# Recognizing a charged helical face on a DMP19 family protein

A surface that mixes acids, bases, amides and hydrophobic side chains poses a difficult chemical problem. A binder must cover the nonpolar parts while offering partners to the polar groups it takes away from water. The surface here is a largely helical face of a DMP19 family protein from Flavobacteriaceae, and the binder is a helical miniprotein of 83 residues.

Target sequence: METVLEMDREDLIVTEIDTYLNEISNYGQEIEKLNSSQRVLLIIENLQREINNGGFKQFYWNSSGDYAMETVDTLKQIGATITAGVVKKANDQFPDGLVPEDRDKRGEVLNLIGEKSSEYWNALDLKFYGPNKETGIWEIDDLPNLLIKFVKANKADFEK

Starting binder: SDEEDKAVLRLIRERLRKALDENDQRKVDIAVDAFIFFLKLSRKLSPELNKEVDELKEVLAEAAEKYGSKSGKRAIFIVDELR

Backbone model:
Amino acid sequence: METVLEMDREDLIVTEIDTYLNEISNYGQEIEKLNSSQRVLLIIENLQREINNGGFKQFYWNSSGDYAMETVDTLKQIGATITAGVVKKANDQFPDGLVPEDRDKRGEVLNLIGEKSSEYWNALDLKFYGPNKETGIWEIDDLPNLLIKFVKANKADFEK
Amino acid sequence: SDEEDKAVLRLIRERLRKALDENDQRKVDIAVDAFIFFLKLSRKLSPELNKEVDELKEVLAEAAEKYGSKSGKRAIFIVDELR
């Protein structure tokens, strides 16, 4: 068994922990099995995974949408305030800015607002894919470095 | 260093190839996410890495075709944006 915390490459530490957390949580469907630090890492990695694969639209359709409201607070916890603002804007497309935790209810809302909200969400998705082409500035936080810092600050919670 | 980066890219390519050979879409997605994490952490791609990146792009294209992996296409897009 490879000891993740002994690796020389910091970029591999986060992704290896993410792999493990997905295995023990059934890919985020059983997130209550994770301690508070593991939960933070999985929530933020799943946000990025869903956006990379299918954007905010996919994020809300899948189980990751169950904790869409918590995702905003979780990003703030690691200092990712710009990204938290982006996710908040995405959540605000739901009535009253409240994303239903129940997947069936959330799907019903998506069927009602999805066409109207799709262009808005697509524009927010672009912020995760590269810097603003006109300014050259990323419009989300440096999540890789923030996550590495979070893991190092909470090593005991990731040791197993 | 460029040597450490090459080693990471070769590891990711090996993991992606193994996941494809095993028909394990979840492992494919995890390997692709590791590459995207690498790209965002690096923010720029040294030309010294072009060979390793191009070899990985070939495997990513295969993953996108075989599984309809949208994240594989996304990773290729990000490479082009950073180059």

All structures and binding outcomes described here come from computation, not from measurement. Each round makes one or more replacements in the incumbent, the best design so far, and is judged against it.

## Round 1: V8K

In the binder's first helix, V8 rests against target L12. Binding is evaluated for V8K, which is predicted neither to help nor to hurt. The lysine leaves L12 and forms a salt bridge with target D11. A small hydrophobic contact seems to be traded for an ion pair of similar worth, and the starting design remains the incumbent.

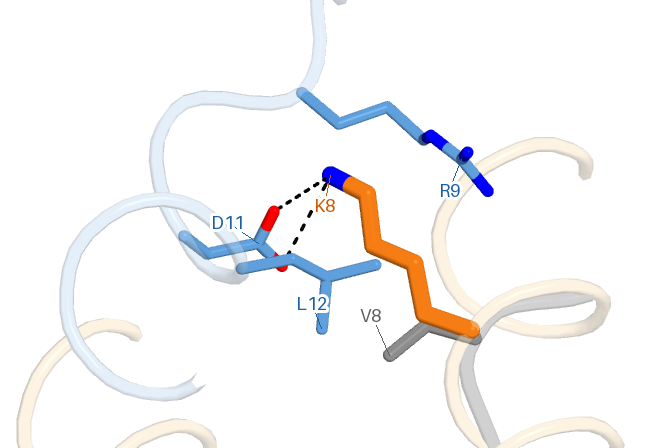
V8K is shown near target R9, D11 and L12, with the old side chain gray, the new one orange and target residues blue. Each close-up shows one of several predicted models, with close polar atoms joined by dashes; a bond that most other predictions lack is treated as absent in the text.

## Round 2: R15A/K40Q

Binder R15, in helix 1, pairs with target E16. K40, in helix 2, lies against target P144 and hydrogen-bonds to the backbone of target F128. Under the R15A/K40Q variant, the interaction is predicted to be disfavoured.

Glutamine keeps the lysine's contacts and binder L41 reaches target N145, but alanine holds no lasting contact. The lost salt bridge is a plausible cause, although both replacements remove positive charge beside an acidic target. Neither is kept.

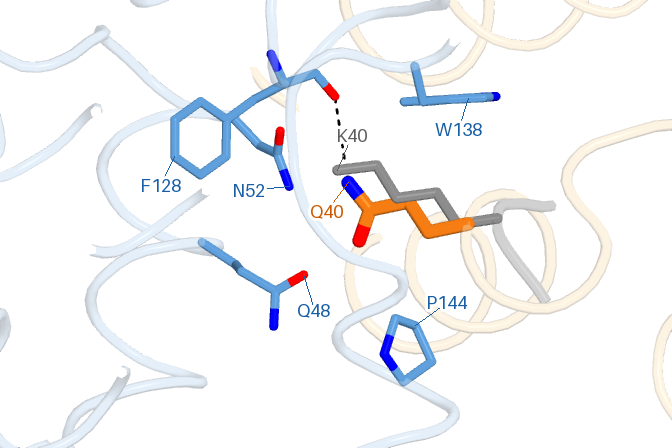
K40Q is shown with target Q48, N52, F128, W138 and P144.

## Round 3: R26K/K40Q

The same replacement of K40 now accompanies a change at binder R26, which lies against target Y27 from helix 2. Predicted binding after R26K/K40Q is weaker.

K26 still meets Y27. Q40 stays on P144 but this time lacks the bond to F128, and binder F77 loses target Y129. Glutamine may be an imperfect substitute for lysine, though this pair cannot establish that. The incumbent stands.

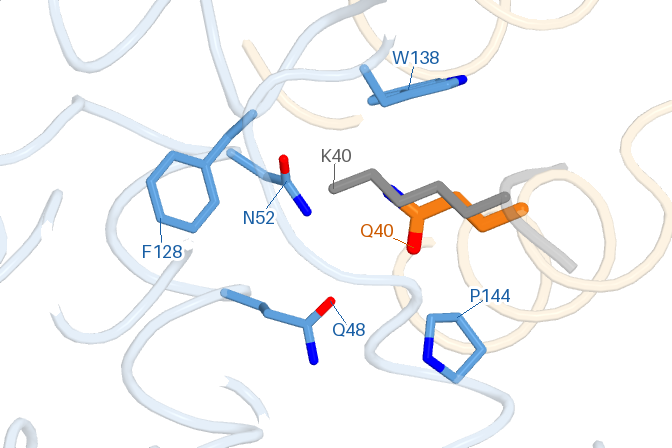
K40Q is shown among target Q48, N52, F128, W138 and P144.

## Round 4: R26I/R74E

R26 changes again, together with binder R74 in helix 4, which lies against target N52 and Y129 and hydrogen-bonds to the backbone of the first and the side chain of the second. The bottom line on R26I/R74E is poorer predicted binding.

Isoleucine preserves the Y27 contact, while glutamate keeps only the packing against Y129. A carboxylate cannot donate hydrogen bonds as arginine does, which makes position 74 the likelier cause. The pair is dropped.

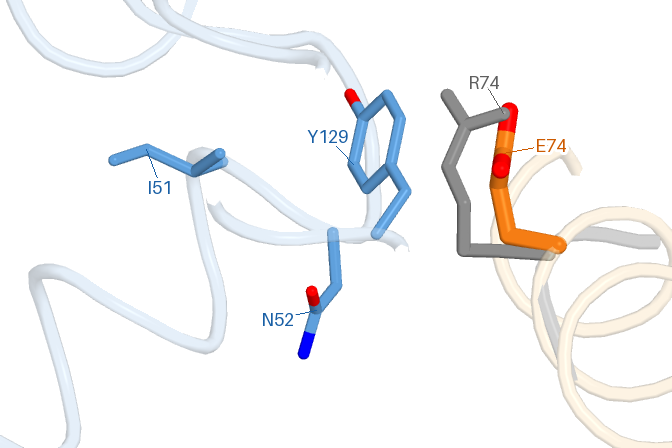
R74E is shown beside target I51, N52 and Y129.

## Round 5: F37D/K40S

Binder F37, in helix 2, sits among target D11, V14, T15 and P144, a turn away from K40 and its contacts with F128 and P144. Binding is evaluated for F37D/K40S, which is predicted to hurt it greatly.

The binder can no longer be placed reliably on the target, so there are no new contacts to interpret. Putting a carboxylate in a partly nonpolar site beside D11 is probably costly, and shortening K40 may add to the damage. The incumbent is unchanged.

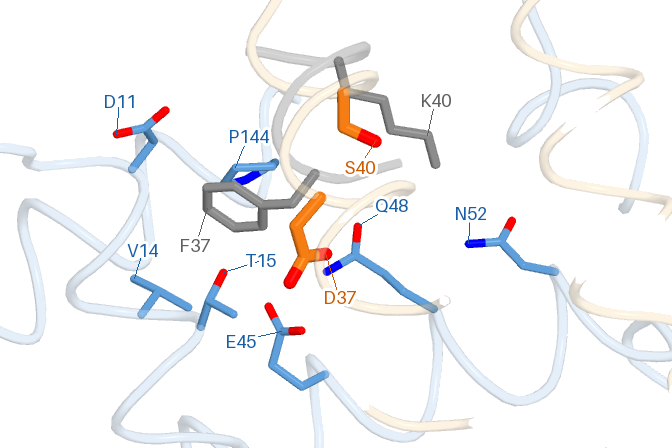
F37D/K40S is shown with target D11, V14, T15, E45, Q48, N52 and P144.

## Round 6: D33Q

Binder D33, in helix 2, forms a salt bridge with target R49. Under the D33Q variant, the interaction is predicted to be strongly favoured.

Glutamine still lies against R49 and now hydrogen-bonds to target E45 and N52. Binder D29 picks up target R49 and N53, and binder I30 meets target N22, while F37 loses T15. The aspartate probably paid for its salt bridge by lying near the like charge of E45. A neutral amide avoids that repulsion and can both donate and accept hydrogen bonds. This variant becomes the incumbent.

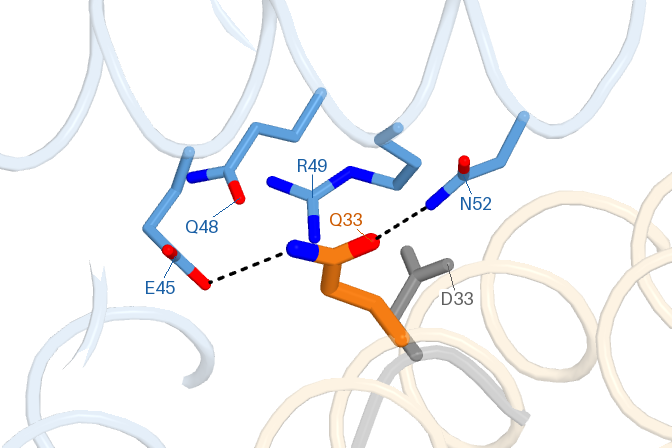
D33Q is shown with target E45, Q48, R49 and N52.

## Round 7: R74D

In the new incumbent, binder R74 lies against target N52 and Y129 and hydrogen-bonds to the tyrosine. Predicted binding after R74D is weaker.

Aspartate gives up these partners for target N53 and the backbone of G54. Binder D29 loses its bond to N53, and small packing gains elsewhere do not compensate. Together with round 4, this suggests that the site prefers arginine's reach and donor groups to an acid. R74 stays.

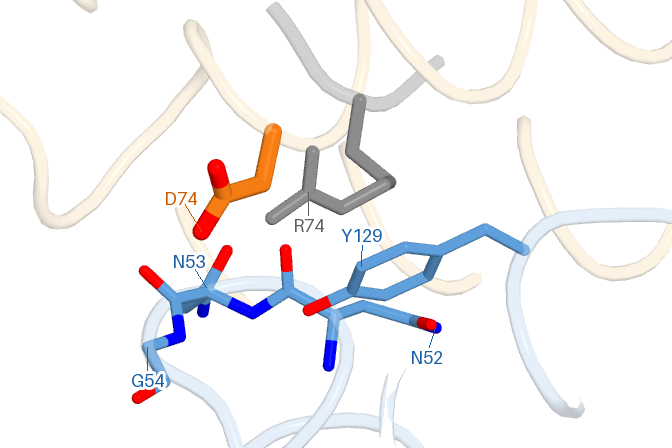
R74D is shown near target N52, N53, G54 and Y129.

## Round 8: I30L/Q33S

In helix 2, binder I30 touches target N22 and Y27, while Q33 bonds to target E45 and N52 and rests on R49. The bottom line on I30L/Q33S is improved predicted binding.

Leucine adds target T19 to its neighbours, and serine hydrogen-bonds directly to R49. Binder F37 regains T15 and the backbone of binder K70 bonds to N53, although D29 loses its contacts. Position 33 remains neutral and polar, and leucine may fit this surface better, but their contributions cannot be separated. Both are carried forward.

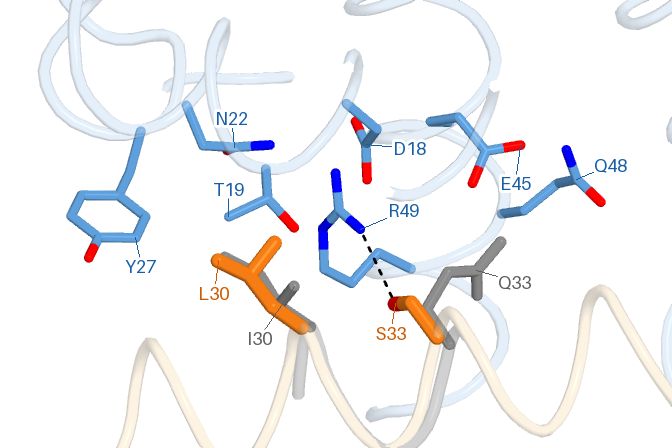
I30L/Q33S is shown with target D18, T19, N22, Y27, E45, Q48 and R49.

## Round 9: R26K

Binder R26 now hydrogen-bonds to target N26 as well as touching Y27. Binding is evaluated for R26K alone, which is predicted to make little difference.

Lysine keeps Y27 but not the hydrogen bond, and binder L30 slips off Y27. Those contacts appear to be worth little. The result also points toward K40Q as the liability in round 3, though the background differs. The incumbent retains arginine.

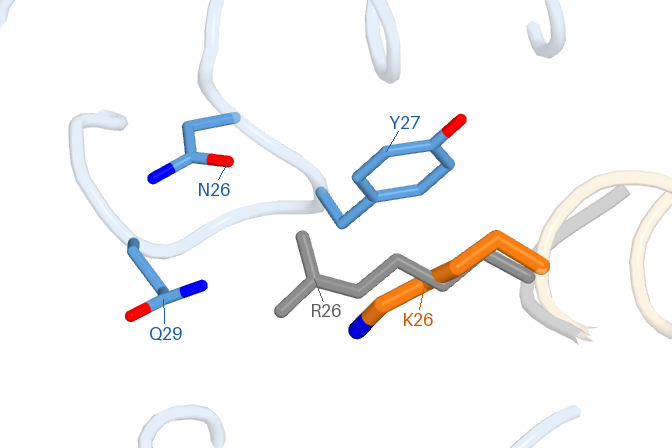
R26K is shown beside target N26, Y27 and Q29.

## Round 10: R15K/L41F

Binder R15 pairs with target E16, and L41, in helix 2, touches target D11, P144 and I148. Under the R15K/L41F variant, the interaction is predicted to be favoured.

Lysine preserves the salt bridge, and phenylalanine covers D11 and I148 but leaves P144. Binder S71 forms a backbone-to-backbone hydrogen bond with target N52, and D29 returns to R49, while K70 loses N53 and R74 loses its bond to Y129. The larger ring may seat the binder better, but neither replacement is tested alone. Both enter the incumbent.

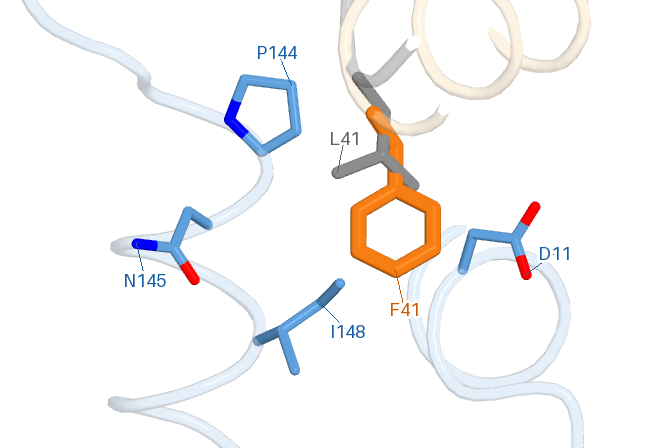
L41F is shown with target D11, P144, N145 and I148.

## Round 11: F37L

Binder F37 now contacts target D11, V14, T15, E45, P144 and I148. Predicted binding after F37L is much weaker.

Leucine reaches only V14, T15 and P144. Binder F41 extends to P144, but the S71 backbone bond to N52 disappears. Because leucine is also nonpolar, hydrophobicity alone seems insufficient, and the site probably needs the breadth of the ring. F37 stays.

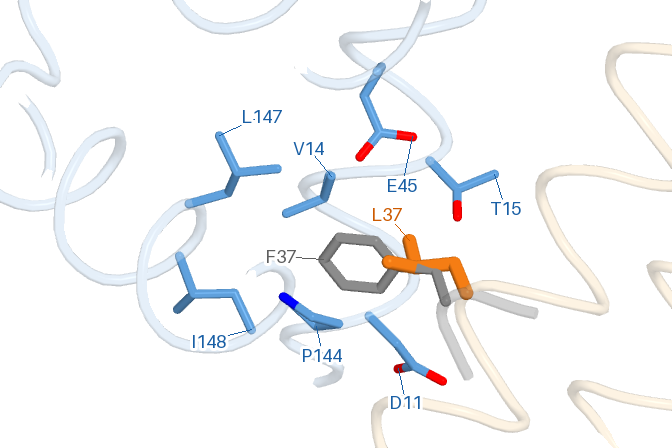
F37L is shown among target D11, V14, T15, E45, P144, L147 and I148.

## Round 12: D29Y

Binder D29, in helix 2, lies against target R49. The bottom line on D29Y is poorer predicted binding.

Tyrosine meets target N53 instead. The S71 backbone bond is lost, as are the contacts of binder F37 with target I148 and binder F77 with target G130. The bulky ring may shift the binder slightly, and it removes a negative charge near R49. The aspartate is retained.

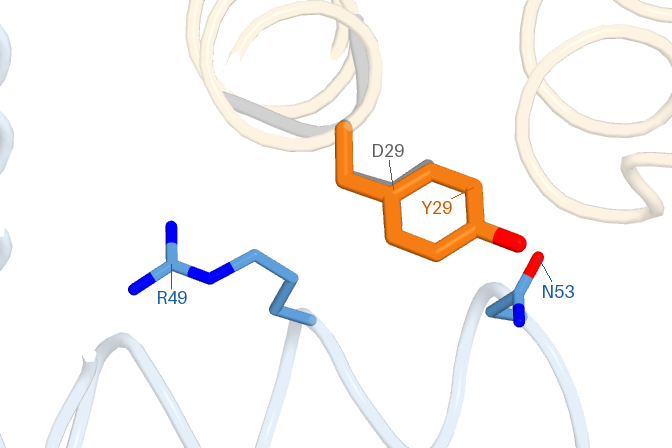
D29Y is shown beside target R49 and N53.

## Round 13: R26N/K40G

Binder R26 rests on target Y27, and K40 now lies against target W138 and P144. Binding is evaluated for R26N/K40G, which is predicted to hurt it severely.

Asparagine keeps Y27, but glycine only grazes target D142 and P144. Binder R74 loses its bond to the N52 backbone, and F77 leaves G130. Glycine is the likelier cause, since it removes the lysine's packing and charge and tends to destabilize helices. The pair is set aside.

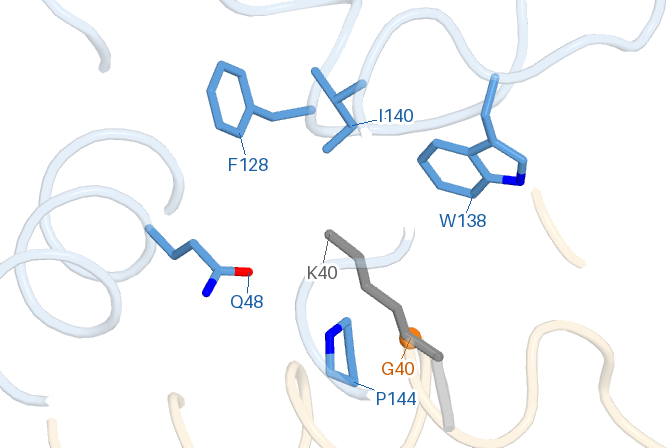
K40G is shown with target Q48, F128, W138, I140 and P144.

## Round 14: I36R/K40G

K40 again becomes glycine, this time with a replacement of binder I36, which rests on target N52 one helical turn away. Under the I36R/K40G variant, the interaction is predicted to be strongly disfavoured.

R36 forms a salt bridge with target E45 and a hydrogen bond with Q48, but it also approaches the positive charge of R49. G40 again makes scant contact. Repulsion and lost packing could each outweigh the new bonds, and the incumbent stands.

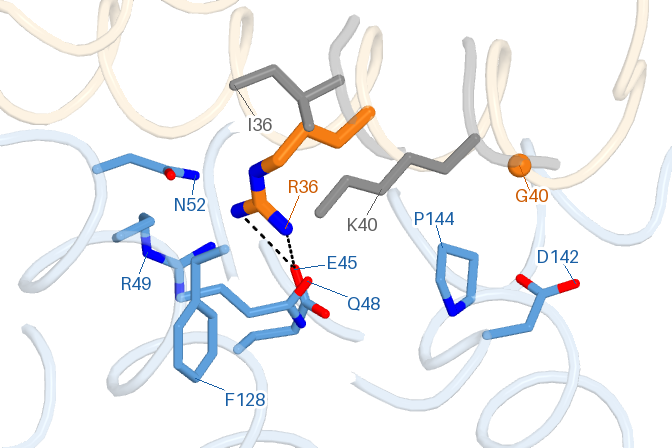
I36R/K40G is shown with target E45, Q48, R49, N52, F128, D142 and P144.

## Round 15: R43G

Binder R43, in the loop after helix 2, forms a salt bridge with target D142. Predicted binding after R43G is about the same.

Glycine makes no persistent contact. An ion pair between loops may gain little over hydration of the separate charges, and a loop accommodates glycine more readily than a helix does. With no clear gain, R43 remains.

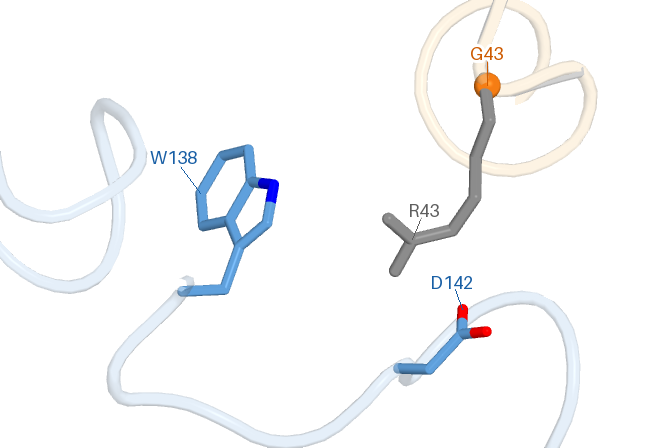
R43G is shown near target W138 and D142.

## Round 16: K27R/I36R

In helix 2, binder K27 only brushes target Y27, while I36 rests on target N52. The bottom line on K27R/I36R is much poorer predicted binding.

R27 gains a salt bridge with target E23, and R36 hydrogen-bonds to N52. Binder E4 loses target M7, and F77 loses G130. These contacts do not explain so large a decline. Both variants containing I36R fare badly, hinting that a long cation is hard to accommodate there, though it is never isolated. Neither replacement is kept.

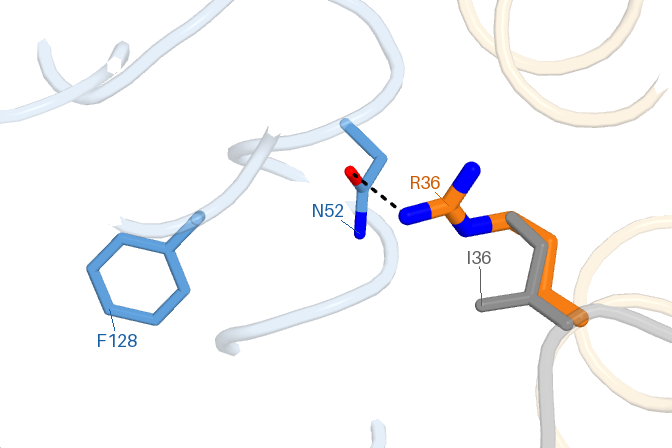
I36R is shown beside target N52 and F128.

## What this target wants from a binder

The best design is the incumbent from round 10, which differs from the start by R15K/I30L/D33S/L41F. It is predicted to bind far better, and its interface is modelled with confidence.

Final binder: SDEEDKAVLRLIREKLRKALDENDQRKVDLAVSAFIFFLKFSRKLSPELNKEVDELKEVLAEAAEKYGSKSGKRAIFIVDELR

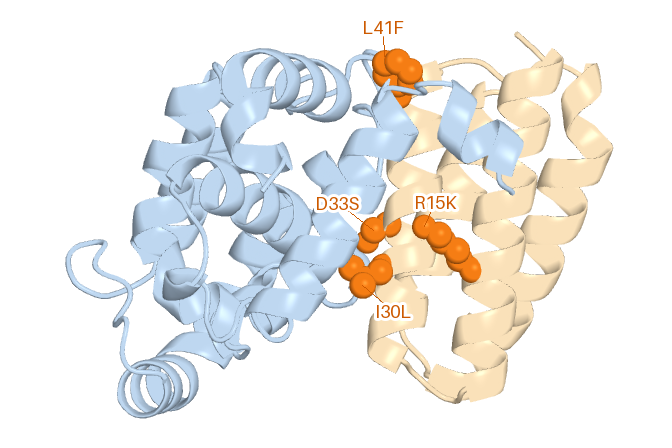
The final complex is shown with the target pale blue, the binder pale orange and side chains that differ from the start as orange spheres.

The predictions favor an interface centred on the binder's second helix. Position 37 wants a broad aromatic ring over target V14, T15, P144 and I148. Position 33 wants a neutral hydrogen-bonding side chain, glutamine or serine, near target E45 and R49. Leucine at binder position 30 and phenylalanine at 41 extend the packing, though each is supported only as part of a pair.

Around this core, the predictions favor binder K40 against target W138 and P144, R74 against target N52 and Y129, D29 near target R49, and probably a basic residue at 15 facing target E16. Binder positions 8, 26 and 43 tolerate the single replacements tried.

They argue against acids at binder positions 33 and 74, a smaller side chain at 37 and tyrosine at 29. On evidence from paired replacements, they also discourage shortening K40 or placing arginine at 36. On this surface, shape and the surrounding charges appear to matter more than the mere presence of a salt bridge.